The target is translation initiation factor IF-1 1: MSKEDMIELEGVVIEMLPESRFRVRLDNNMEILAYGSGKMKMHRIRVLLGDRVTVEMSPYDLTKGRINFRHPTANPGAGPRPSHHHRR

The starting design is an 84-residue helical minibinder: MSEREIERELKRERREVLRLAREARRLGKEEEVERAYRRFKRFERVFERYKERLPGLPEILGMYEEVYKFLRRFFRRMKRRAAQ

This is the structural model for those sequences.
Amino acid sequence: MSKEDMIELEGVVIEMLPESRFRVRLDNNMEILAYGSGKMKMHRIRVLLGDRVTVEMSPYDLTKGRINFRHPTANPGAGPRPSHHHRR
Amino acid sequence: MSEREIERELKRERREVLRLAREARRLGKEEEVERAYRRFKRFERVFERYKERLPGLPEILGMYEEVYKFLRRFFRRMKRRAAQ
């Protein structure tokens, strides 16, 4: 598929599934099946429950997508880390 | 008109406009782009009518809005290329 024919949407991982698959609740309230990209596996980026992700989807199949980016924690107060955030 | 009936109509229109859009991109012919664009205008009218009658976007329409946004970008690019 050409990248011109792709949709990118943001959402939150709501379920971890076997074989590096995830259920993601998109910001438009739809749920889709997503899988990790080979790039993320190569860089050892782990996607966990509750992570905010960007999903790349084909408009021709809106039930599946590929996670191509994991966003940094949006709520820095949720952990012991300082509120300092960056990377964009 | 029931929400199910509107969704069924939107699903049909989405399926048809995407089929024609795929063919227009593969073939690259102006007539195929025009045919797909006319179908897109019908999808747009149905989508806008539903949005107008239901001011909040219900969960079932969220993805149709994303398809609509995609199609607007798609046809903007296809028309630009045809003009070159």

The site combines strand and loop residues of the target. Ile7, Leu9, Met30 and Met57 form a hydrophobic patch on the strands, next to a loop carrying Pro59, Tyr60 and Leu62. Acidic Glu4 and Asp5 provide one polar edge, and Asn28 and Asn29 another.

The binder meets this surface with two helices. On helix 3, Met63, Val67 and Phe70 cover hydrophobic target residues, while Arg77 pairs with target Glu4. On helix 1, Arg14, Leu18 and Arg22 lie against the target's Pro59 loop, and Arg25 pairs with target Asp5. All structures and binding effects here come from prediction rather than experiment. Each variant is built on the working design, the best one so far, and compared with it.

Problem: What do E59N and E66D, which shorten two glutamates on helix 3, do to the starting design?

Solution: They are expected to enhance affinity, and both enter the working design. Asn59 keeps the contact with target Asn29 and adds Met30. Asp66 stays against target Leu9 and gains a hydrogen bond to Asn28. Elsewhere, binder Tyr64 picks up target Leu62 and binder Phe70 picks up target Met6, while binder Met63 loses target Leu9 and Leu62. Shorter side chains may fit this edge better, though neither mutation can be credited alone.

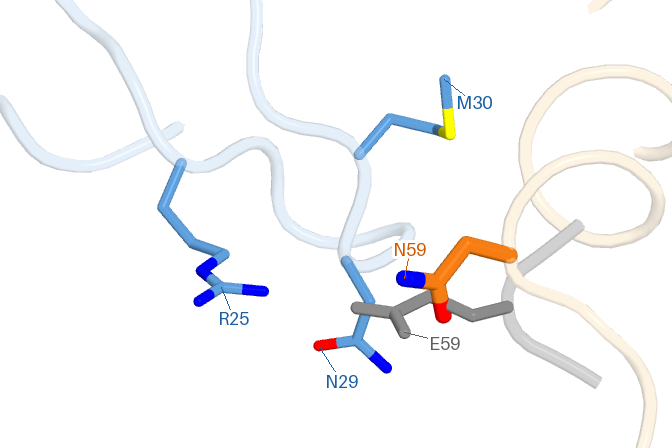
E59N beside target Arg25, Asn29 and Met30, with the old side chain gray, the new one orange and target residues blue. In every panel, a dashed line is a polar contact in that particular model; the text follows the consensus of the predictions, so the two can differ.

Problem: What happens with N59E and E65P, both on helix 3?

Solution: The variant comes out far behind in the prediction, with no reliable placement on the target. Asn59 touched target Asn29 and Met30, while Glu65 had no lasting contact. Since the starting design docked with Glu59, the likelier cause is proline disrupting the helix.

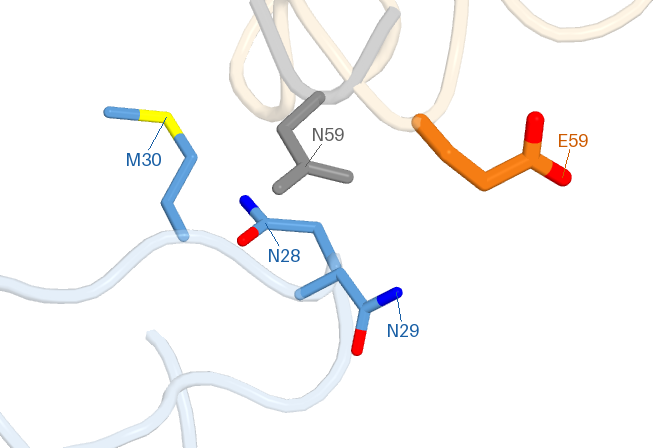
N59E with target Asn28, Asn29 and Met30.

Problem: How does R25W on helix 1 combine with V67A on helix 3?

Solution: By the model, binding becomes much less likely, and no clear complex emerges. Tryptophan cannot reproduce Arg25's salt bridge to target Asp5 and may forfeit its hydrogen bond to Ser2. Alanine offers target Leu62 less surface than valine did. Either loss could matter.

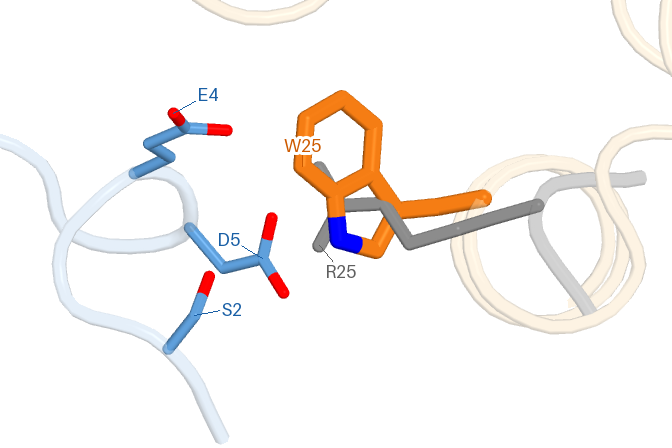
R25W laid onto the earlier pose, near target Ser2, Glu4 and Asp5.

Problem: V67L and F70I exchange one hydrophobic side chain for another at two helix 3 positions. What follows?

Solution: The pair is expected to reduce affinity sharply, and the binder's position becomes uncertain. Val67 rested on target Leu62, and Phe70 spanned target Asp5, Met6, Ile7 and Pro59. A branched chain differs greatly from a flat ring, so shape may matter here as well as hydrophobicity.

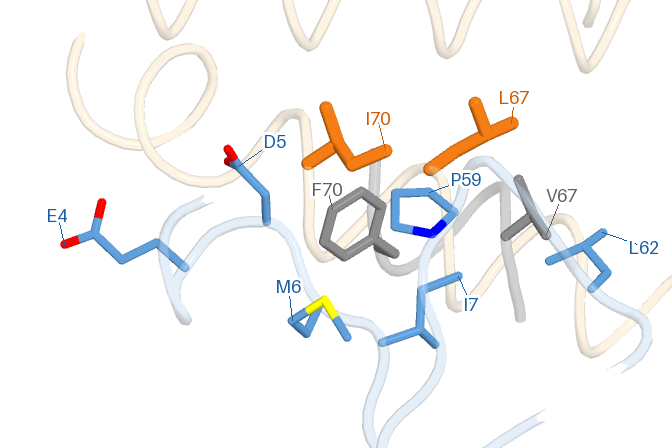
F70I and V67L on the earlier pose, with target Glu4 to Ile7, Pro59 and Leu62.

Problem: What if helix 3 takes on more hydrophobic surface through N59L and D66Y?

Solution: This variant falls far behind in the prediction and has no convincing docked structure. Leucine removes the polar amide beside target Asn29 and Met30. Tyrosine puts a large ring where Asp66 touched target Leu9 and hydrogen-bonded to Asn28, possibly crowding that spot.

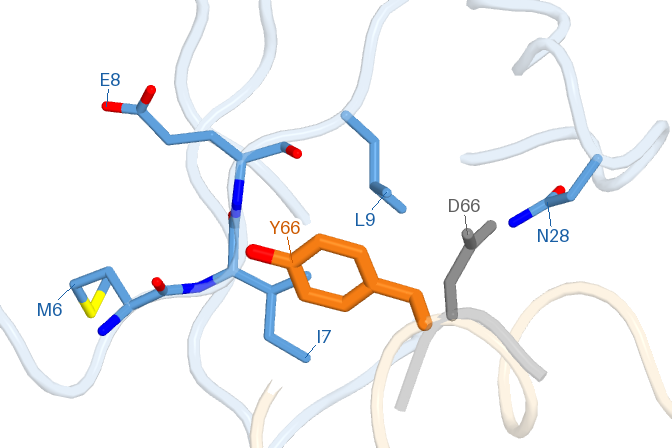
D66Y on the earlier pose, with target Met6 to Leu9 and Asn28.

Problem: How do V67D and F70Y, which add polar groups to helix 3, fare?

Solution: A large drop in affinity is predicted, with no settled binding mode. Aspartate puts a charge where valine met target Leu62, which is probably costly to bury. Tyrosine adds a hydroxyl to the ring by target Ile7 and Pro59, and its share of the loss is unclear.

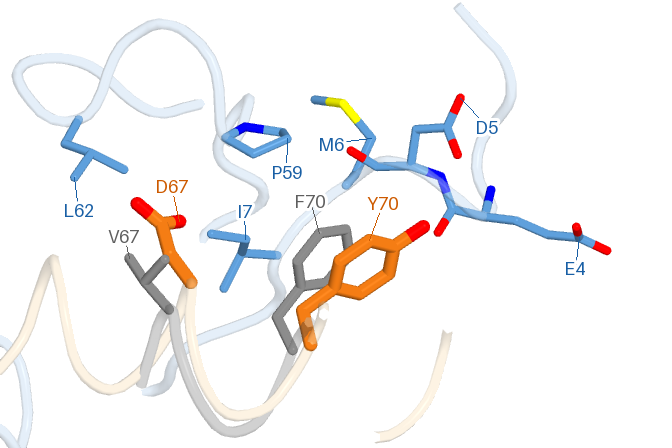
F70Y and V67D on the earlier pose, with target Glu4 to Ile7, Pro59 and Leu62.

Problem: R15E reverses a charge on helix 1, and N59G removes a side chain on helix 3. What is the effect?

Solution: The variant comes out ahead in the prediction and becomes the working design. Arg15 only grazed target Tyr60, and Glu15 has no consistent partner. Gly59 just brushes target Asn28, Asn29 and Met30, whereas Asn59 sat against the latter two. These contacts do not explain the gain.

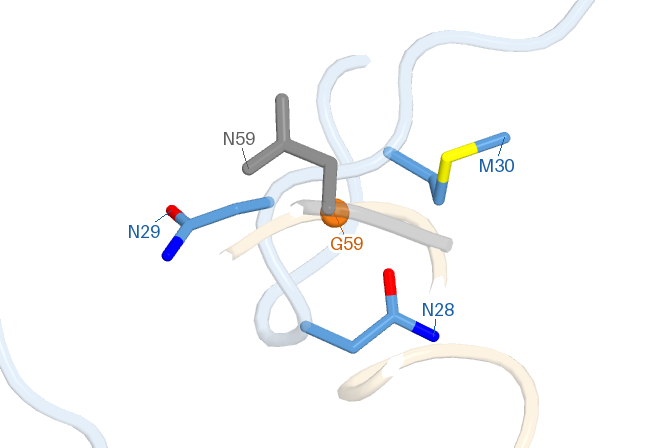
N59G with target Asn28, Asn29 and Met30.

Problem: What about enlarging two helix 3 residues with G59L and F70Y?

Solution: The model makes this variant far less likely to bind and cannot place it reliably. Leucine adds bulk where glycine skimmed target Asn28 to Met30, and tyrosine alters the ring over target Ile7 and Pro59. Both residues appeared in earlier setbacks, but always alongside another mutation.

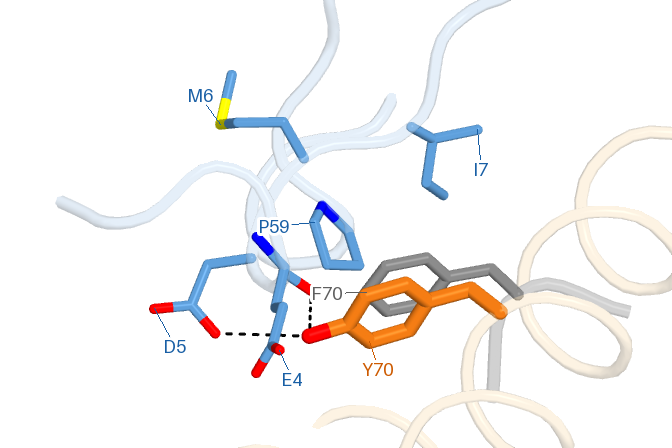
F70Y with target Glu4 to Ile7 and Pro59.

Problem: Where do R22E on helix 1 and F70A on helix 3 leave the design?

Solution: They leave it far behind in the prediction, without a well-defined complex. Arg22 lay against target Tyr60, and glutamate is shorter and oppositely charged. Alanine removes the ring that covered target Asp5 to Ile7 and Pro59, probably leaving a gap.

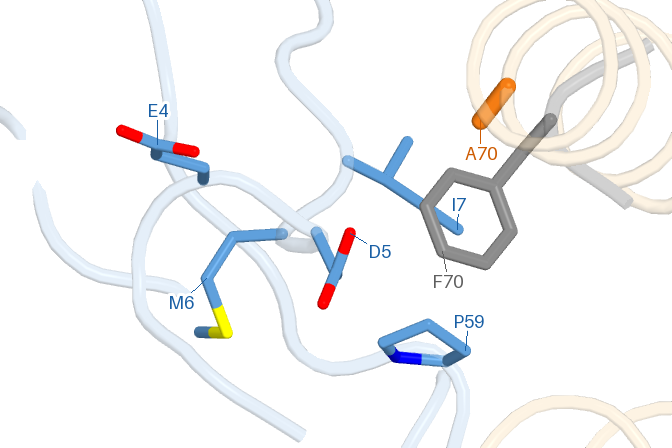
F70A beside target Glu4 to Ile7 and Pro59.

Problem: What does F70Y do when paired with R77A, further along helix 3?

Solution: The combination is expected to reduce affinity, although the binder still docks. Tyr70 retains target Asp5, Ile7 and Pro59 but loses Met6. Ala77 gives up arginine's salt bridge to target Glu4 and its hydrogen bond to that residue's backbone. Tyrosine can evidently be accommodated, which suggests that V67D and G59L contributed to the larger losses before.

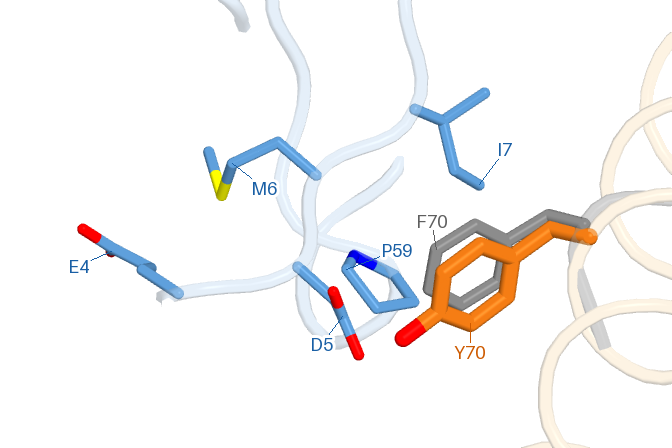
F70Y among target Glu4, Asp5, Met6, Ile7 and Pro59.

Problem: How does helix 3 respond to two leucines, I60L and F70L?

Solution: Predicted affinity falls steeply, and no dependable arrangement is found. Ile60 made only glancing contact with target Met30, whereas Phe70 lay broadly across target Asp5 to Ile7 and Pro59. That makes the missing ring the stronger suspect.

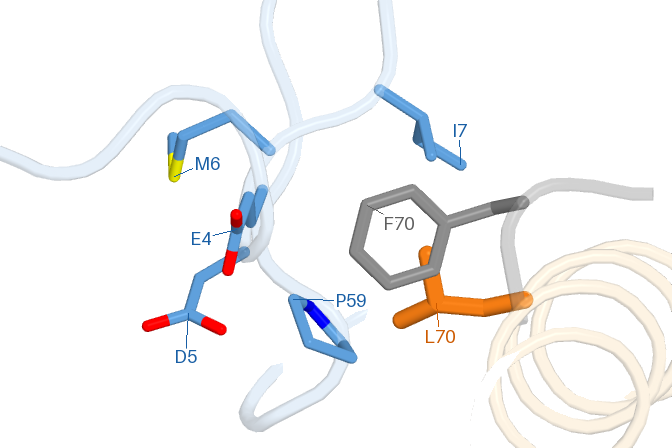
F70L with target Glu4 to Ile7 and Pro59.

Problem: R22V and D66N each remove a charge, on helices 1 and 3 respectively. What results?

Solution: The variant is much less likely to bind, by the model, and its placement is unresolved. Valine lacks the reach that Arg22 had toward target Tyr60. Asparagine matches Asp66 in size but replaces an acceptor oxygen with a donor group, which may upset the hydrogen bond to target Asn28.

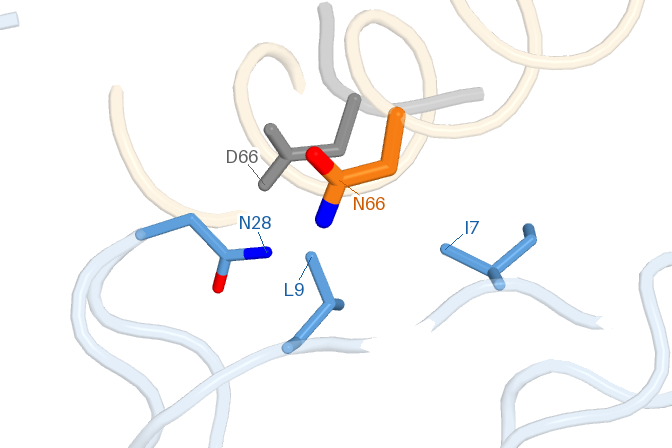
D66N on the earlier pose, with target Ile7, Leu9 and Asn28.

Problem: What if helix 1 gains a ring and helix 3 gives one up, through L18Y and F70L?

Solution: The prediction puts this variant far behind, with no trustworthy complex. Leu18 fitted against target Pro59 and Tyr60, where tyrosine may be too large. Phe70 also touched target Pro59, so both mutations could disturb packing around the same proline.

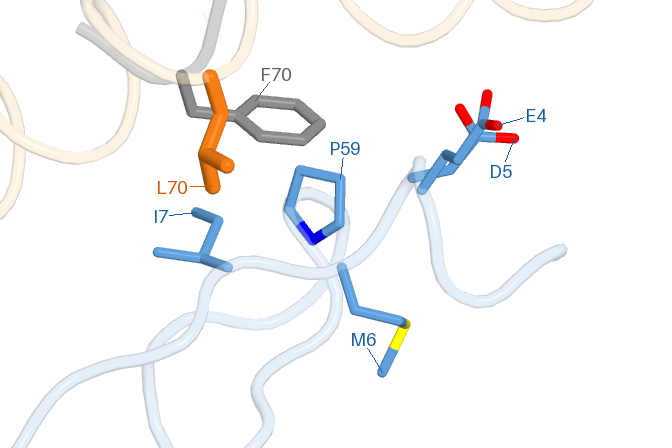
F70L on the earlier pose, with target Glu4 to Ile7 and Pro59.

Problem: What comes of Y64E and R77K on helix 3?

Solution: They are expected to reduce affinity greatly, though a complex is still modelled. Glu64 loses tyrosine's contact with target Leu62. Lys77 hardly reaches target Glu4, losing both the salt bridge and the backbone hydrogen bond, so positive charge alone seems not to replace arginine. Binder Met63 regains target Leu9 and Leu62, but binder Arg14 loses its hydrogen bond to the target's Pro59 backbone, and binder Phe70 loses target Met6.

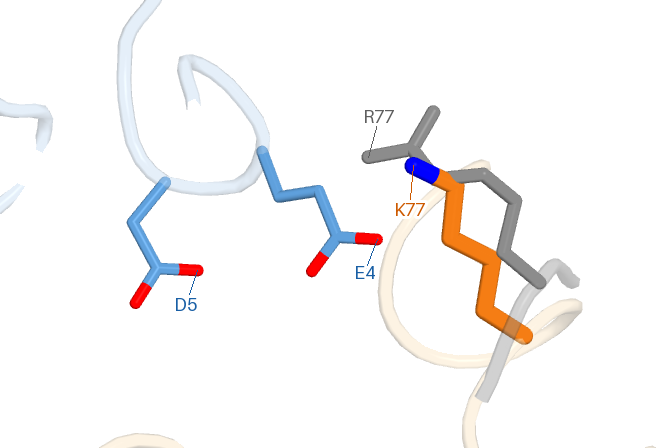
R77K with target Glu4 and Asp5.

Problem: How do D66L and F70L, a turn apart on helix 3, perform?

Solution: Binding is far less likely by the model, which settles on no clear position. Leu66 might still touch target Leu9, but it cannot make aspartate's hydrogen bond to Asn28. Leu70 again removes the ring from target Ile7 and Pro59, and the two effects cannot be separated.

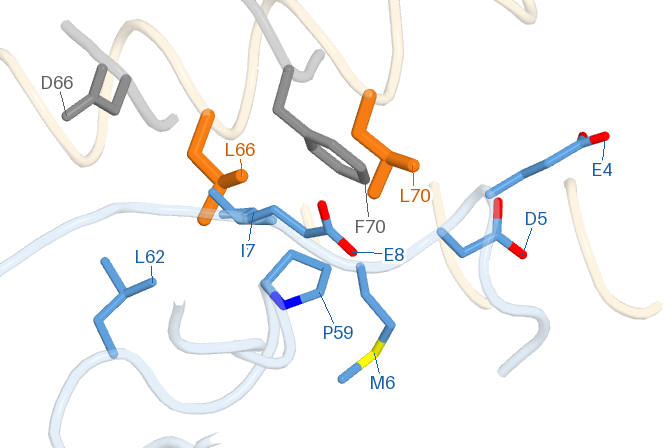
F70L and D66L on the earlier pose, with target Glu4 to Glu8, Pro59 and Leu62.

Problem: What do R14A on helix 1 and A36P on helix 2 bring?

Solution: They bring a large predicted loss of affinity and an uncertain complex. Arg14 hydrogen-bonded to the backbone of target Pro59 and leaned on Leu62, roles alanine is ill equipped for. Ala36 had no regular target contact, but proline there could distort the binder's fold.

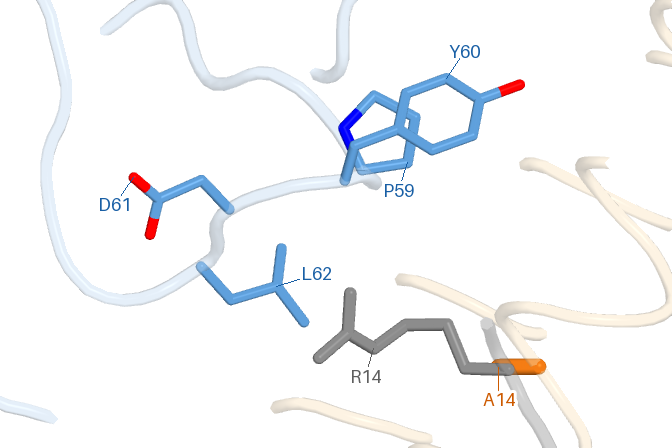
R14A with target Pro59, Tyr60, Asp61 and Leu62.

Problem: E15L on helix 1 and Y68F on helix 3 both remove polar groups. How does this variant compare?

Solution: It is more likely to bind, by the model, and both mutations join the working design. Leu15 rests on target Tyr60, whereas Glu15 had no stable contact. Position 68 has none before or after. Binder Met63 recovers target Leu9 and Leu62, while binder Arg22 lets go of target Tyr60. Leucine against an aromatic ring is a plausible source of the gain, though Y68F may help indirectly.

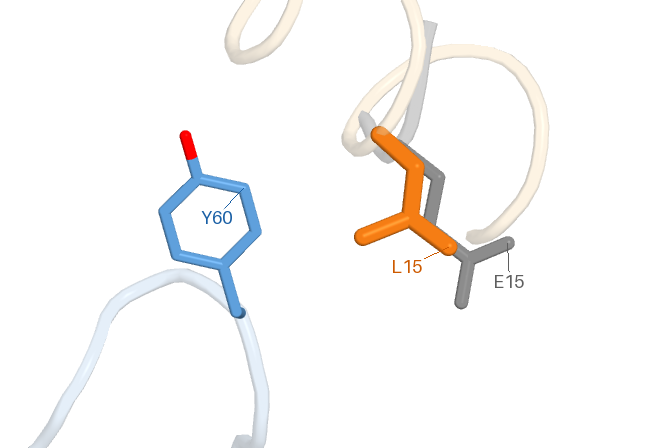
E15L with target Tyr60.

Problem: What happens when R14I and D66L make helices 1 and 3 more hydrophobic?

Solution: The variant lands far behind in the prediction, lacking a credible docked structure. The new side chains can form neither Arg14's hydrogen bond to the target's Pro59 backbone nor Asp66's to target Asn28. Extra hydrophobic surface apparently does not compensate.

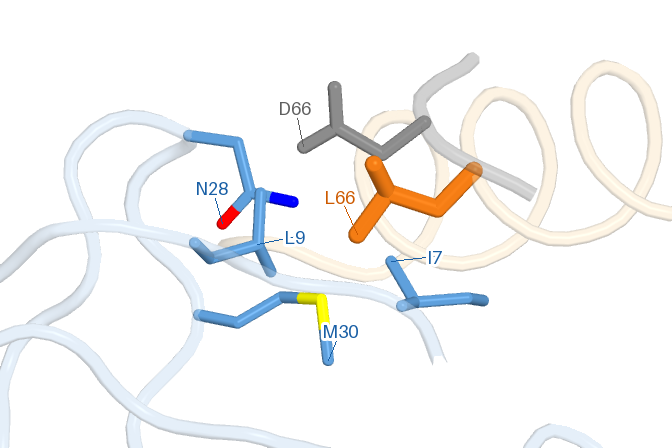
D66L with target Ile7, Leu9, Asn28 and Met30.

Problem: What about R14A and D66E at the same two positions?

Solution: This pair is expected to reduce affinity severely, and the binding mode is again undetermined. Alanine removes arginine's hold on target Pro59 and Leu62. Glutamate keeps Asp66's charge but may be too long for target Asn28, a hydrogen bond that Glu66 also lacked in the starting design.

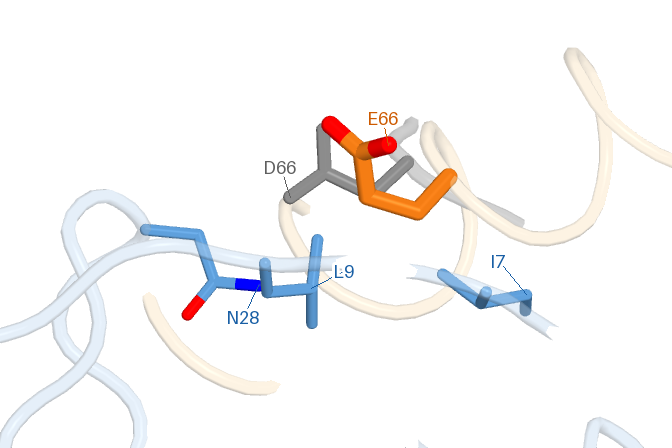
D66E with target Ile7, Leu9 and Asn28.

The best design overall carries R15L, E59G, E66D and Y68F. It comes out far ahead of the start in the prediction, with a confidently modelled interface.

Its sequence is: MSEREIERELKRERLEVLRLAREARRLGKEEEVERAYRRFKRFERVFERYKERLPGLPGILGMYEDVFKFLRRFFRRMKRRAAQ

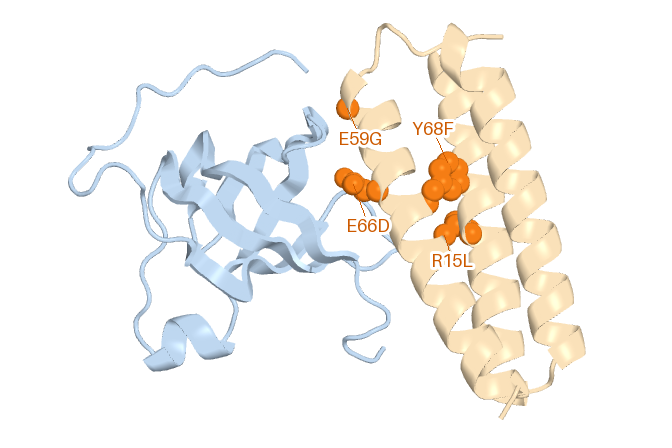
The final complex, with the target pale blue, the binder pale orange and side chains that differ from the start as orange spheres.

The predictions favor a closely fitted hydrophobic center on helix 3. That means Phe70 across target Asp5, Met6, Ile7 and Pro59; Met63 among target Leu9, Met30, Met57 and Leu62; Tyr64 and Val67 on target Leu62; and Ile60 on target Met30. On helix 1, they favor leucines at 15 and 18 against target Tyr60, with Leu18 also covering Pro59.

Around that center, they favor specific polar partners: Arg14 for the backbone of target Pro59, Arg25 for target Asp5, Arg77 for target Glu4, and the short Asp66 for target Asn28. Binder position 59 appears to suit glycine or asparagine.

Because the mutations came in pairs, the cautions are inferences. Every variant that replaced Phe70, Asp66, Val67 or one of those three arginines fell behind in the prediction, even with a chemically similar substitute. The predictions therefore favor keeping those side chains and avoiding prolines within the helices, leucine at binder position 59, and acidic residues facing target Leu62.